# Reading the interface between a nanobody and SecB

The starting design is a 115-residue nanobody that sits across strands and neighbouring loops of SecB, the protein-export chaperone of Gammaproteobacteria.

Target sequence: MNLQLRTTFVDSLNISKLDSLIEPRDGFDLNFGCAFSEQSNDSFQVFFNLNIEICAADSAIHEPTHTLELKYTAIFDLDDEMTEEFRSGLFPKVNAPAIAYPFMRTFLSNTLLNAGFEPIMLPSVNFQAIANENLKANK

Starting design: QLQLVESGGGLVQAGGSMRLSCAASRNLDYFNMGWHRQAPGKQRELVAKIGYFSTYYADSVKGRFTISRDNTKNTVYLQMNSLKVEDTAVYYCAAFYIFNSETYWGQGTQVTVSS

Folding the sequences together gives this model.
């Protein structure tokens, strides 16, 4: 079964100044997963919800000045109908996020540069390793 | 499952220096790391954090404390210089998994600064 990335889009993007009364985040966090529809058996979505602290480009000290929240979606098409084995398997949990993640990463870096912030290139992610950790946590 | 064990605490005179270590039971990739402290009768407070792209220091310790990490040794450090009596506290290592927002804490190490 082959999957193809159809498109990506931004569900929301929020940039806010840090409030001195709010405890700063610890760098970034990234929640991700899949969404399946009863109305479509040959496509599904991967979503990313990124929260990250960012620095204004003119900052003299290397400390965060703002927060950014990004909700980013990728739509995947399949060349055949999905089975329950596919939905619970590694393609939507590992392969699809691995294909979509570089698009989100590049969008973030370009957006930060254009918005007057120090650009960030998020690290490479081993989605197989994350899937293995989730299996250990559920046992 | 991540275990954190702090070490390096003890008694030190004001103006002195001390380095705390936090040994993790596994690889720290995808963890943001931090040090918190709790003085007697006070609430636990954040001292320093080190993430993928940034560091943070509480105002009370800026310029005196330095957080660092060595991922090859699964260890996080807090270098504390120019120590003050007010720095007396139990210091806790914390790890924040960037996926699914899980948090892990050590048992703490006592730091006592005498005048």
């Amino acid at each position: 079964m082959n999957l193809q990335l159809r498109t990506t889009f931004v569900d929301s993007l929020n940039i806010s100044k840090l409030d001195s009364l709010i405890e700063p985040r610890d760098g970034f966090d990234l929640n991700f997963g899949c969404a399946f529809s009863e109305q479509s058996n040959d496509s599904f979505q991967v979503f990313f919800n990124l929260n990250i602290e960012i620095c204004a480009a003119d900052s003299a000290i290397h400390e965060p000045t703002h927060t950014l929240e990004l909700k980013y979606t990728a739509i995947f098409d399949l060349d055949d109908e999905m089975t329950e084995e596919f939905r619970s398997g590694l393609f939507p949990k590992v392969n699809a996020p691995a294909i979509a993640y570089p698009f989100m990463r590049t969008f973030l870096s370009n957006t930060l540069l254009n918005a007057g912030f120090e650009p960030i290139m998020l690290p490479s992610v081993n989605f197989q390793a994350i899937a293995n950790e989730n299996l250990k946590a559920n046992k | 499952q991540l275990q954190l064990v702090e070490s390096g605490g003890g008694l030190v005179q004001a103006g002195g220096s001390m380095r705390l270590s936090c040994a993790a039971s596994r690889n720290l990739d995808y963890f943001n790391m931090g040090w918190h402290r709790q003085a007697p009768g006070k609430q636990r407070e954040l001292v320093a954090k080190i993430g993928y792209f940034s560091t943070y220091y509480a105002d009370s310790v800026k310029g005196r404390f330095t957080i660092s990490r060595d991922n090859t040794k699964n260890t996080v450090y807090l270098q504390m210089n120019s120590l003050k009596v007010e720095d007396t506290a139990v210091y806790y290592c914390a790890a924040f998994y960037i996926f699914n927002s899980e948090t892990y804490w050590g048992q703490g190490t006592q730091v006592t600064v005498s005048s």

Numbering is sequential along each chain and follows no antibody scheme. The binder's CDR2 puts Tyr52 and Phe53 on a hydrophobic patch around target Phe28. In CDR3, Ile98 pairs backbones with target Leu30, and Phe99 reaches target Phe32. CDR1 hydrogen bonds to the target's backbone through Tyr30 and Asn32.

Every structure and effect described here comes from computational prediction, and none is measured. Each variant is made from the running best and compared with it.

## The edges of the site

Y30E replaces a CDR1 tyrosine that rests on target Val125 and hydrogen bonds to the backbone of Ser124 and Asn126. The edit is predicted to diminish binding. No reliable pose emerges, so the new contacts are unknown, though glutamate is probably a poor substitute for a ring lying against valine.

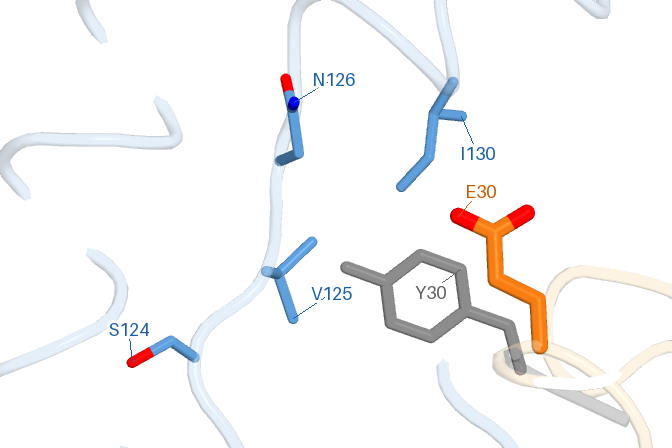
Y30E is laid onto the earlier design's pose near target Ser124, Val125 and Asn126, with the old side chain gray, the new one orange and target residues blue. These views use one predicted model apiece and draw its polar contacts as dashes; the text follows the consensus of the predictions, so the two can differ.

S54Y enlarges a CDR2 serine that touches only target Pro64. The predicted effect is positive, and S54Y is carried forward. The tyrosine keeps that contact and also reaches target Ile54, Cys55, His62 and Ile120, so it likely covers surface that serine is too short to reach.

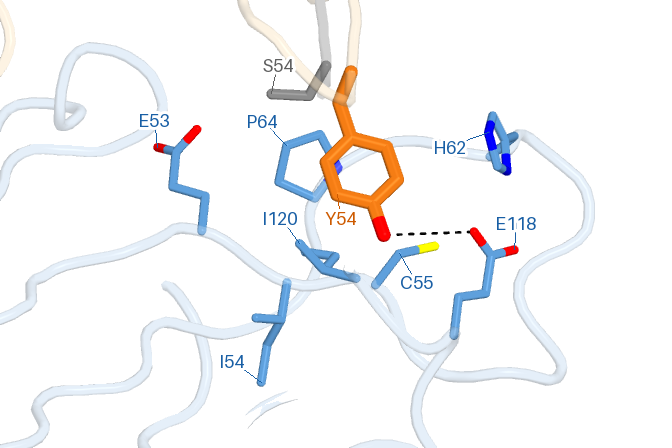
S54Y is shown with target Ile54, Cys55, His62, Pro64 and Ile120.

## Around target Asp26 and the hydrophobic strands

N32Y/F99Y edits binder Asn32, which hydrogen bonds to the backbone of target Asp26 and Phe28, and binder Phe99, which nestles among target Leu30, Phe32, Val125 and Ile130. Predicted binding is greatly reduced. The variant cannot be placed with confidence. Extra bulk at 32 or a hydroxyl in nonpolar surroundings at 99 could be responsible.

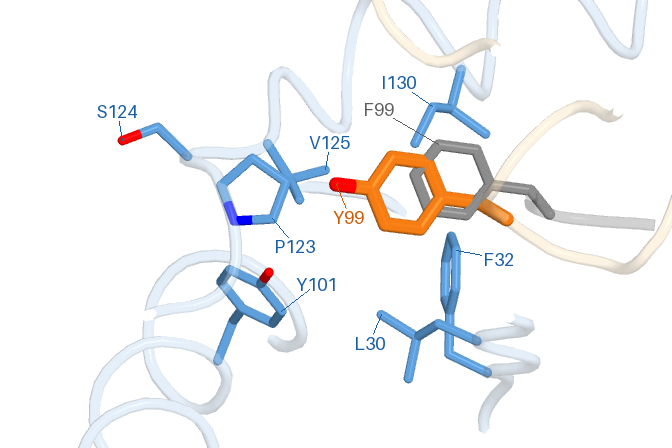
F99Y is shown among target Leu30, Phe32, Val125 and Ile130.

Y52F/F96R removes the hydroxyl from a ring lying on target Phe28 and Pro123, and replaces a phenylalanine that leans on target Asp26. The pair is predicted to boost binding, and both edits join the running best. Binder Phe52 keeps the same partners. Arg96 forms salt bridges with target Asp26 and Asp29 and hydrogen bonds to the Asp26 backbone, although it also approaches the like charge of target Arg25. Matching an acidic patch with a cation is the likely gain, but neither edit is tested alone.

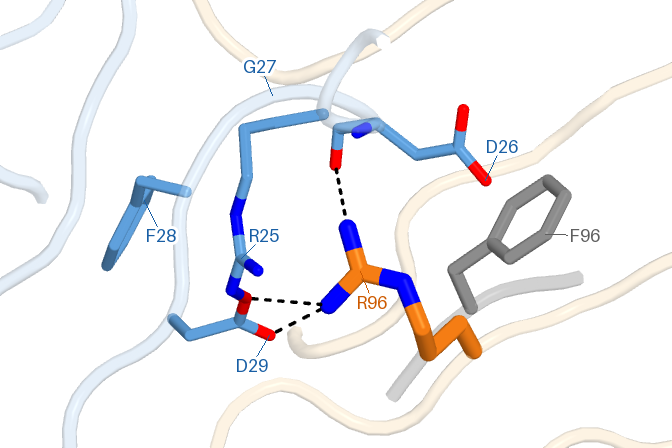
F96R is shown beside target Arg25, Asp26 and Asp29.

G51N/F53I changes a glycine that grazes target Gly27, along with the ring that contacts target Phe28, Ile52, Ile120, Met121 and Leu122. Here the predicted effect is negative. Binder Asn51 adds little contact, while Ile53 no longer reaches target Met121 or Leu122. Poorer filling of the patch is a plausible cause, though losing glycine's backbone freedom may also matter.

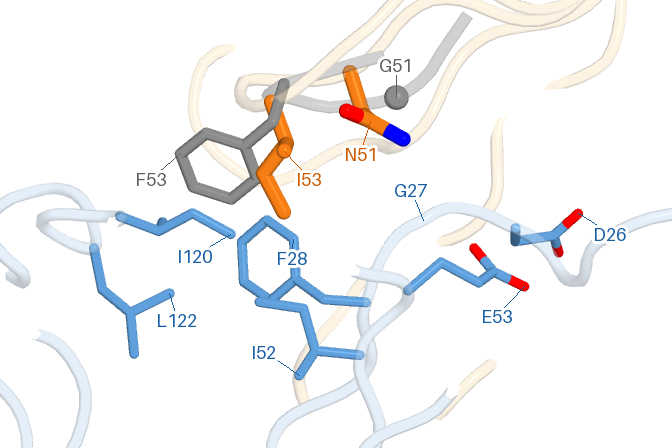
G51N/F53I is shown with target Gly27, Phe28, Ile52 and Ile120.

K49E/T55W reverses the charge of binder Lys49, which in the running best makes a salt bridge with target Asp26 and a hydrogen bond to the Arg25 backbone. Binder Thr55 has no lasting contact. The pair is predicted to diminish binding sharply. Glu49 loses both interactions, and Trp55 only brushes target His62. Placing a carboxylate near target Asp26 is the more obvious suspect.

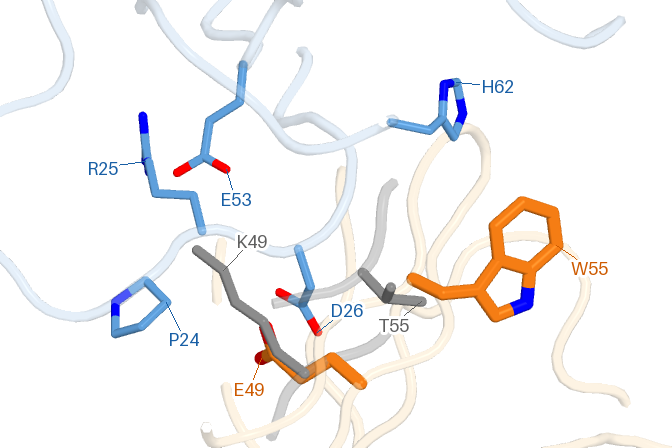
K49E/T55W is shown near target Arg25, Asp26 and His62.

F53V, on its own, shrinks the ring that spans the patch from target Phe28 to Leu122. Predicted binding is reduced. Valine retains only target Ile120, which suggests that being hydrophobic is not enough here and that the side chain also needs reach.

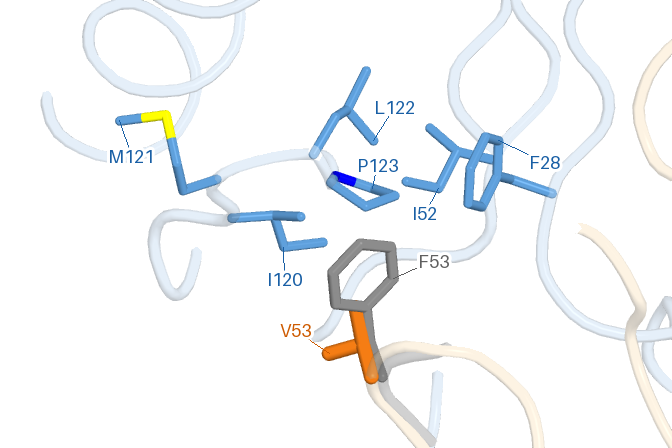
F53V is shown against target Phe28, Ile52, Ile120 and Leu122.

K49R/I98M makes conservative edits to the lysine paired with target Asp26 and the isoleucine resting on target Phe28. Together they are predicted to diminish binding. Binder Arg49 keeps the salt bridge and adds another with target Glu53, while Met98 preserves both the packing and the backbone hydrogen bond to target Leu30. The contacts do not explain the loss.

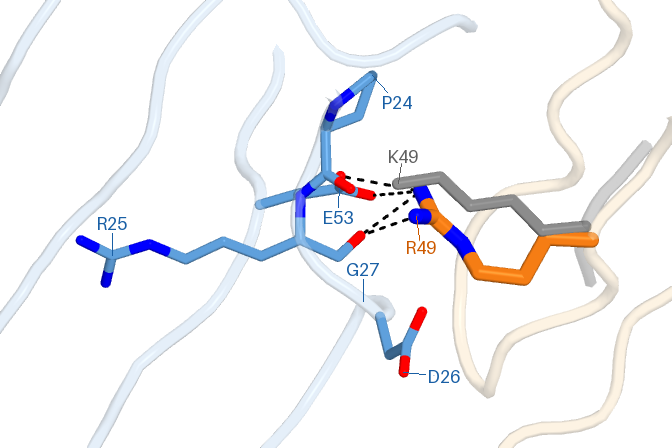
K49R is shown with target Pro24, Arg25, Asp26 and Glu53.

F53L/I98M changes two binder residues that both touch target Phe28. The predicted effect is strongly negative. Leu53 holds on to target Ile52 and Ile120 but gives up Phe28, Met121 and Leu122, whereas binder Met98 keeps isoleucine's contacts. This fits a need for a broad ring at 53, although methionine may carry its own cost.

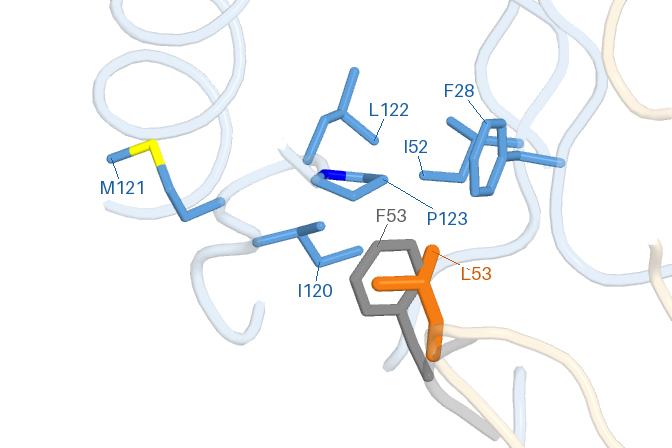
F53L is shown among target Phe28, Ile52, Ile120 and Met121.

N32Y/K49Y puts tyrosines in place of the asparagine bonded to the backbone of target Asp26 and Phe28 and the lysine paired with that aspartate. Predicted binding is reduced. Binder Tyr32 lies against both target residues without the hydrogen bonds, and Tyr49 bonds to the backbone of target Asp26 but cannot form a salt bridge. The lost charge pair may be part of the reason.

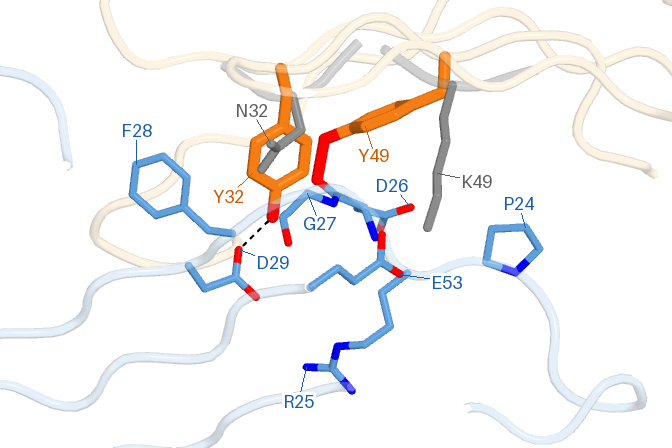
N32Y/K49Y is shown around target Arg25, Asp26 and Phe28.

## Along the target loop from Ile120 to Asn126

Y30A strips away the ring that sits on target Val125 and hydrogen bonds to the Asn126 backbone. The predicted effect is negative. Alanine makes no persistent contact. Taken with Y30E, this suggests that the tyrosine itself contributes, since a neutral replacement also falls short.

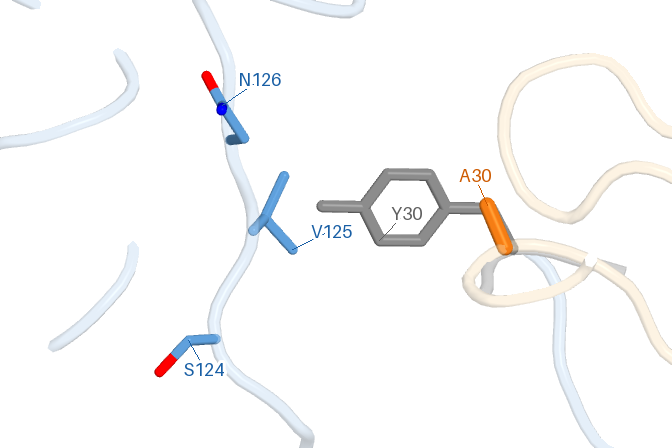
Y30A is shown beside target Ser124, Val125 and Asn126.

F53Y adds a hydroxyl to the ring lying across target Phe28, Ile52 and Ile120 through Leu122. Predicted binding is essentially unchanged, and the running best keeps Phe53. Tyrosine contacts target Ile52 and Ile120 and hydrogen bonds to the Met121 backbone. That bond may make up for the packing it gives away.

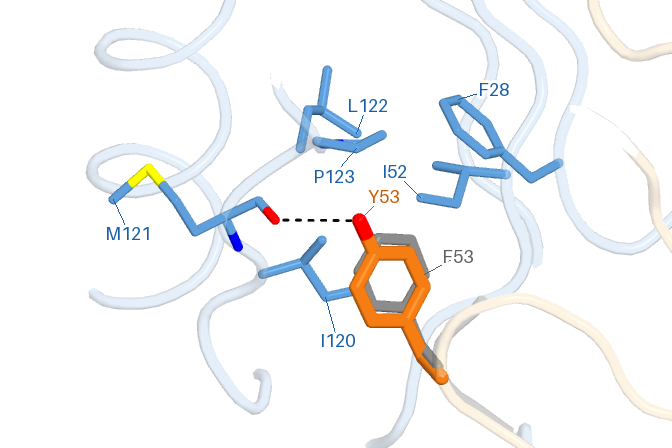
F53Y is shown with target Ile52, Ile120 and Met121.

F52W/I98M enlarges the ring on target Phe28 and Pro123 and swaps the isoleucine that also meets Phe28. The combination is predicted to diminish binding greatly. Binder Trp52 keeps only target Pro123, perhaps because the larger ring fits poorly. Met98 again shows unchanged contacts, yet every variant carrying it has lost ground, so the blame cannot go to tryptophan alone.

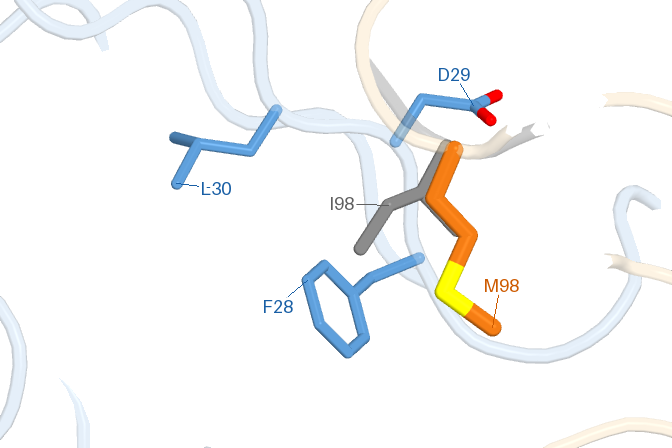
I98M is shown alongside target Phe28, Asp29 and Leu30.

F52V/Y97W shrinks that same ring on target Phe28 and Pro123, and enlarges a CDR3 tyrosine that skims target Asp29 and Ile130. Predicted binding is much reduced. Binder Val52 loses target Pro123 and scarcely meets Phe28, while binder Trp97 stays peripheral. The salt bridge from binder Lys49 to target Asp26 also disappears. Lost packing at 52 may loosen the neighbouring contacts.

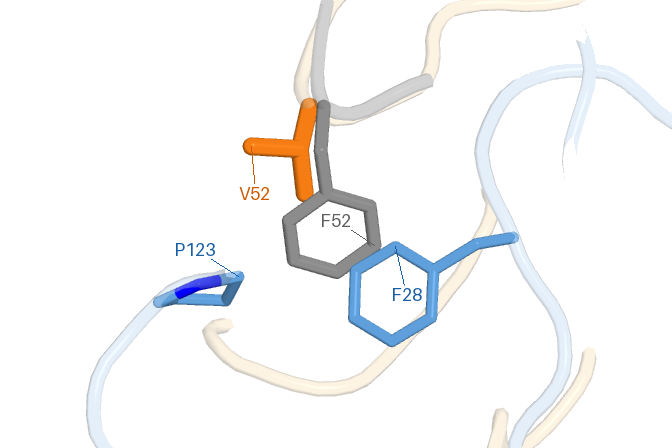
F52V is shown with target Phe28 and Pro123.

## CDR3, CDR1 and the central patch

F99Y/S101G adds a hydroxyl to the ring among target Leu30, Phe32, Val125 and Ile130, and removes a serine in light contact with target Asp29. The predicted effect is large and negative. Binder Tyr99 loses target Phe32, and Gly101 has no stable contact. The hydroxyl probably suits this nonpolar pocket badly, though glycine could also make CDR3 more flexible.

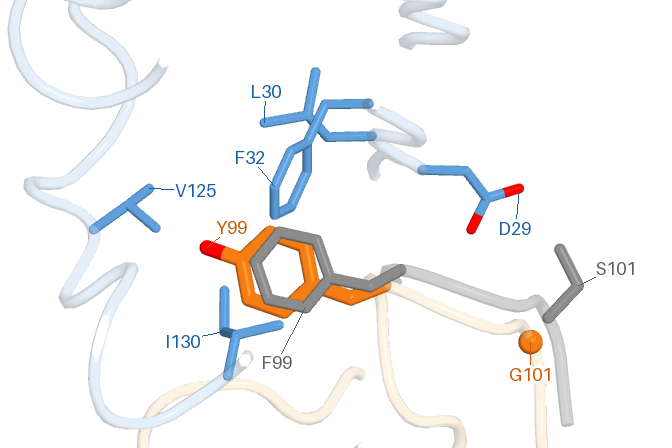
F99Y/S101G is shown with target Asp29, Leu30, Phe32 and Ile130.

Y97F/F99Y moves a hydroxyl from binder position 97, on the fringe of target Asp29 and Ile130, to the ring that meets target Phe32. This is predicted to diminish binding severely. There is no dependable pose to inspect. F99Y now accompanies a large loss with three different partner edits, which implicates it without isolating it.

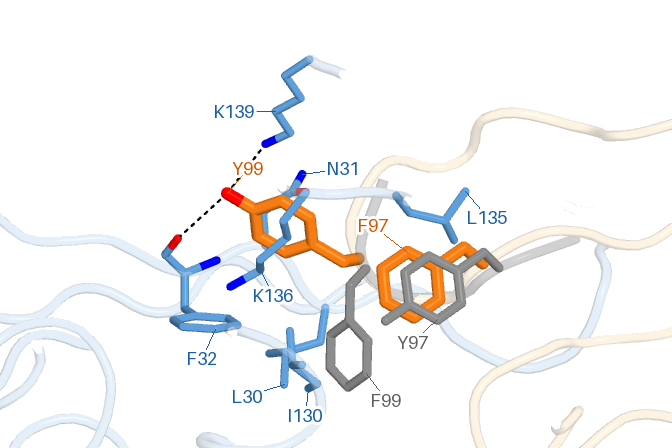
Y97F/F99Y is shown near target Leu30, Phe32 and Ile130.

R26P/N32I edits two CDR1 residues: Arg26, which forms a salt bridge with target Glu133, and Asn32, which hydrogen bonds to the backbone of target Asp26 and Phe28. Predicted binding is improved, and both edits enter the running best. Those polar interactions are gone, with binder Pro26 making no regular contact and Ile32 resting against target Asp26 and Phe28. Elsewhere, the backbone of binder Phe53 gains a hydrogen bond to target His62, and binder Tyr54 gains one to the backbone of target Cys55. Isoleucine may fit where tyrosine is too bulky, or proline may stiffen CDR1, but their effects cannot be separated.

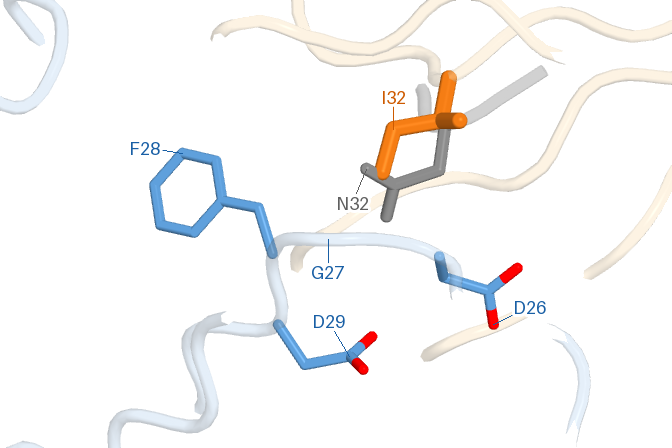
N32I is shown beside target Asp26, Gly27 and Phe28.

Y30W/F53Q enlarges the tyrosine that meets target Ser124, Val125 and Asn126, and puts an amide in place of the ring on target Phe28, Ile52, Ile120 and Leu122. Predicted binding is sharply reduced. The pose is too uncertain to give new contacts. A polar side chain in the hydrophobic patch is a likely cost, and tryptophan also lacks tyrosine's hydroxyl.

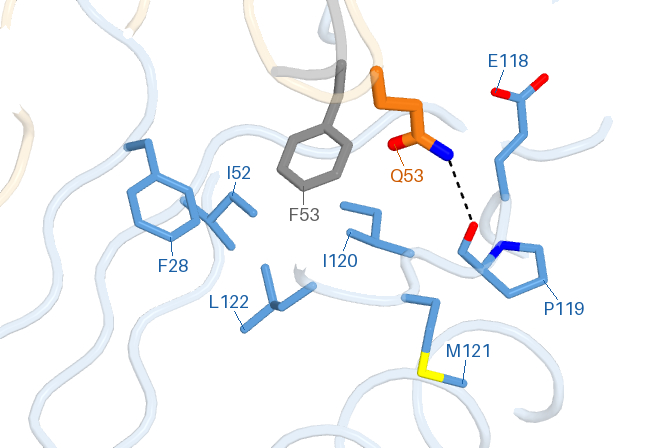
F53Q is shown with target Phe28, Ile52, Ile120 and Leu122.

## The whole interface

The best design overall carries R26P/N32I/Y52F/S54Y/F96R. Its predicted binding is greatly improved over the start, and its interface is modelled with confidence.

Final design: QLQLVESGGGLVQAGGSMRLSCAASPNLDYFIMGWHRQAPGKQRELVAKIGFFYTYYADSVKGRFTISRDNTKNTVYLQMNSLKVEDTAVYYCAARYIFNSETYWGQGTQVTVSS

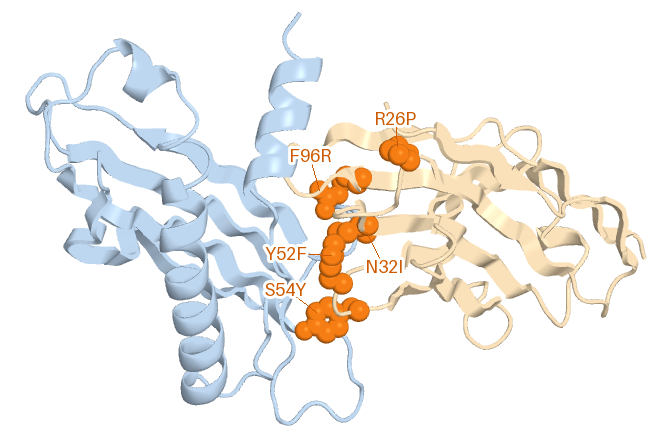
The final complex is shown with the target pale blue, the binder pale orange and the side chains that differ from the start as orange spheres.

The predictions favor an aromatic CDR2 on this face of SecB. Binder Phe52 covers target Phe28 and Pro123, binder Phe53 fills the patch around target Ile52 and Ile120, and binder Tyr54 extends toward target Cys55, His62 and Pro64. Tyrosine does about as well as phenylalanine at 53.

Beside that core, they favor positive charge: binder Lys49 and Arg96 both pair with target Asp26, and the arginine also reaches target Asp29. In CDR3, they favor keeping Ile98 with its backbone bond to target Leu30, Phe99 in its nonpolar pocket, and Ser101, which now hydrogen bonds to target Asp29. In CDR1, the preferred set is Tyr30 against target Val125, with Ile32 and Pro26 taken together.

The clearest things to avoid, from single edits, are alanine or glutamate at binder position 30 and valine at 53. Paired edits argue less directly against other nonaromatic residues at 53, valine or tryptophan at 52, tyrosine at 32 or 99, methionine at 98, and replacing Lys49, even with arginine.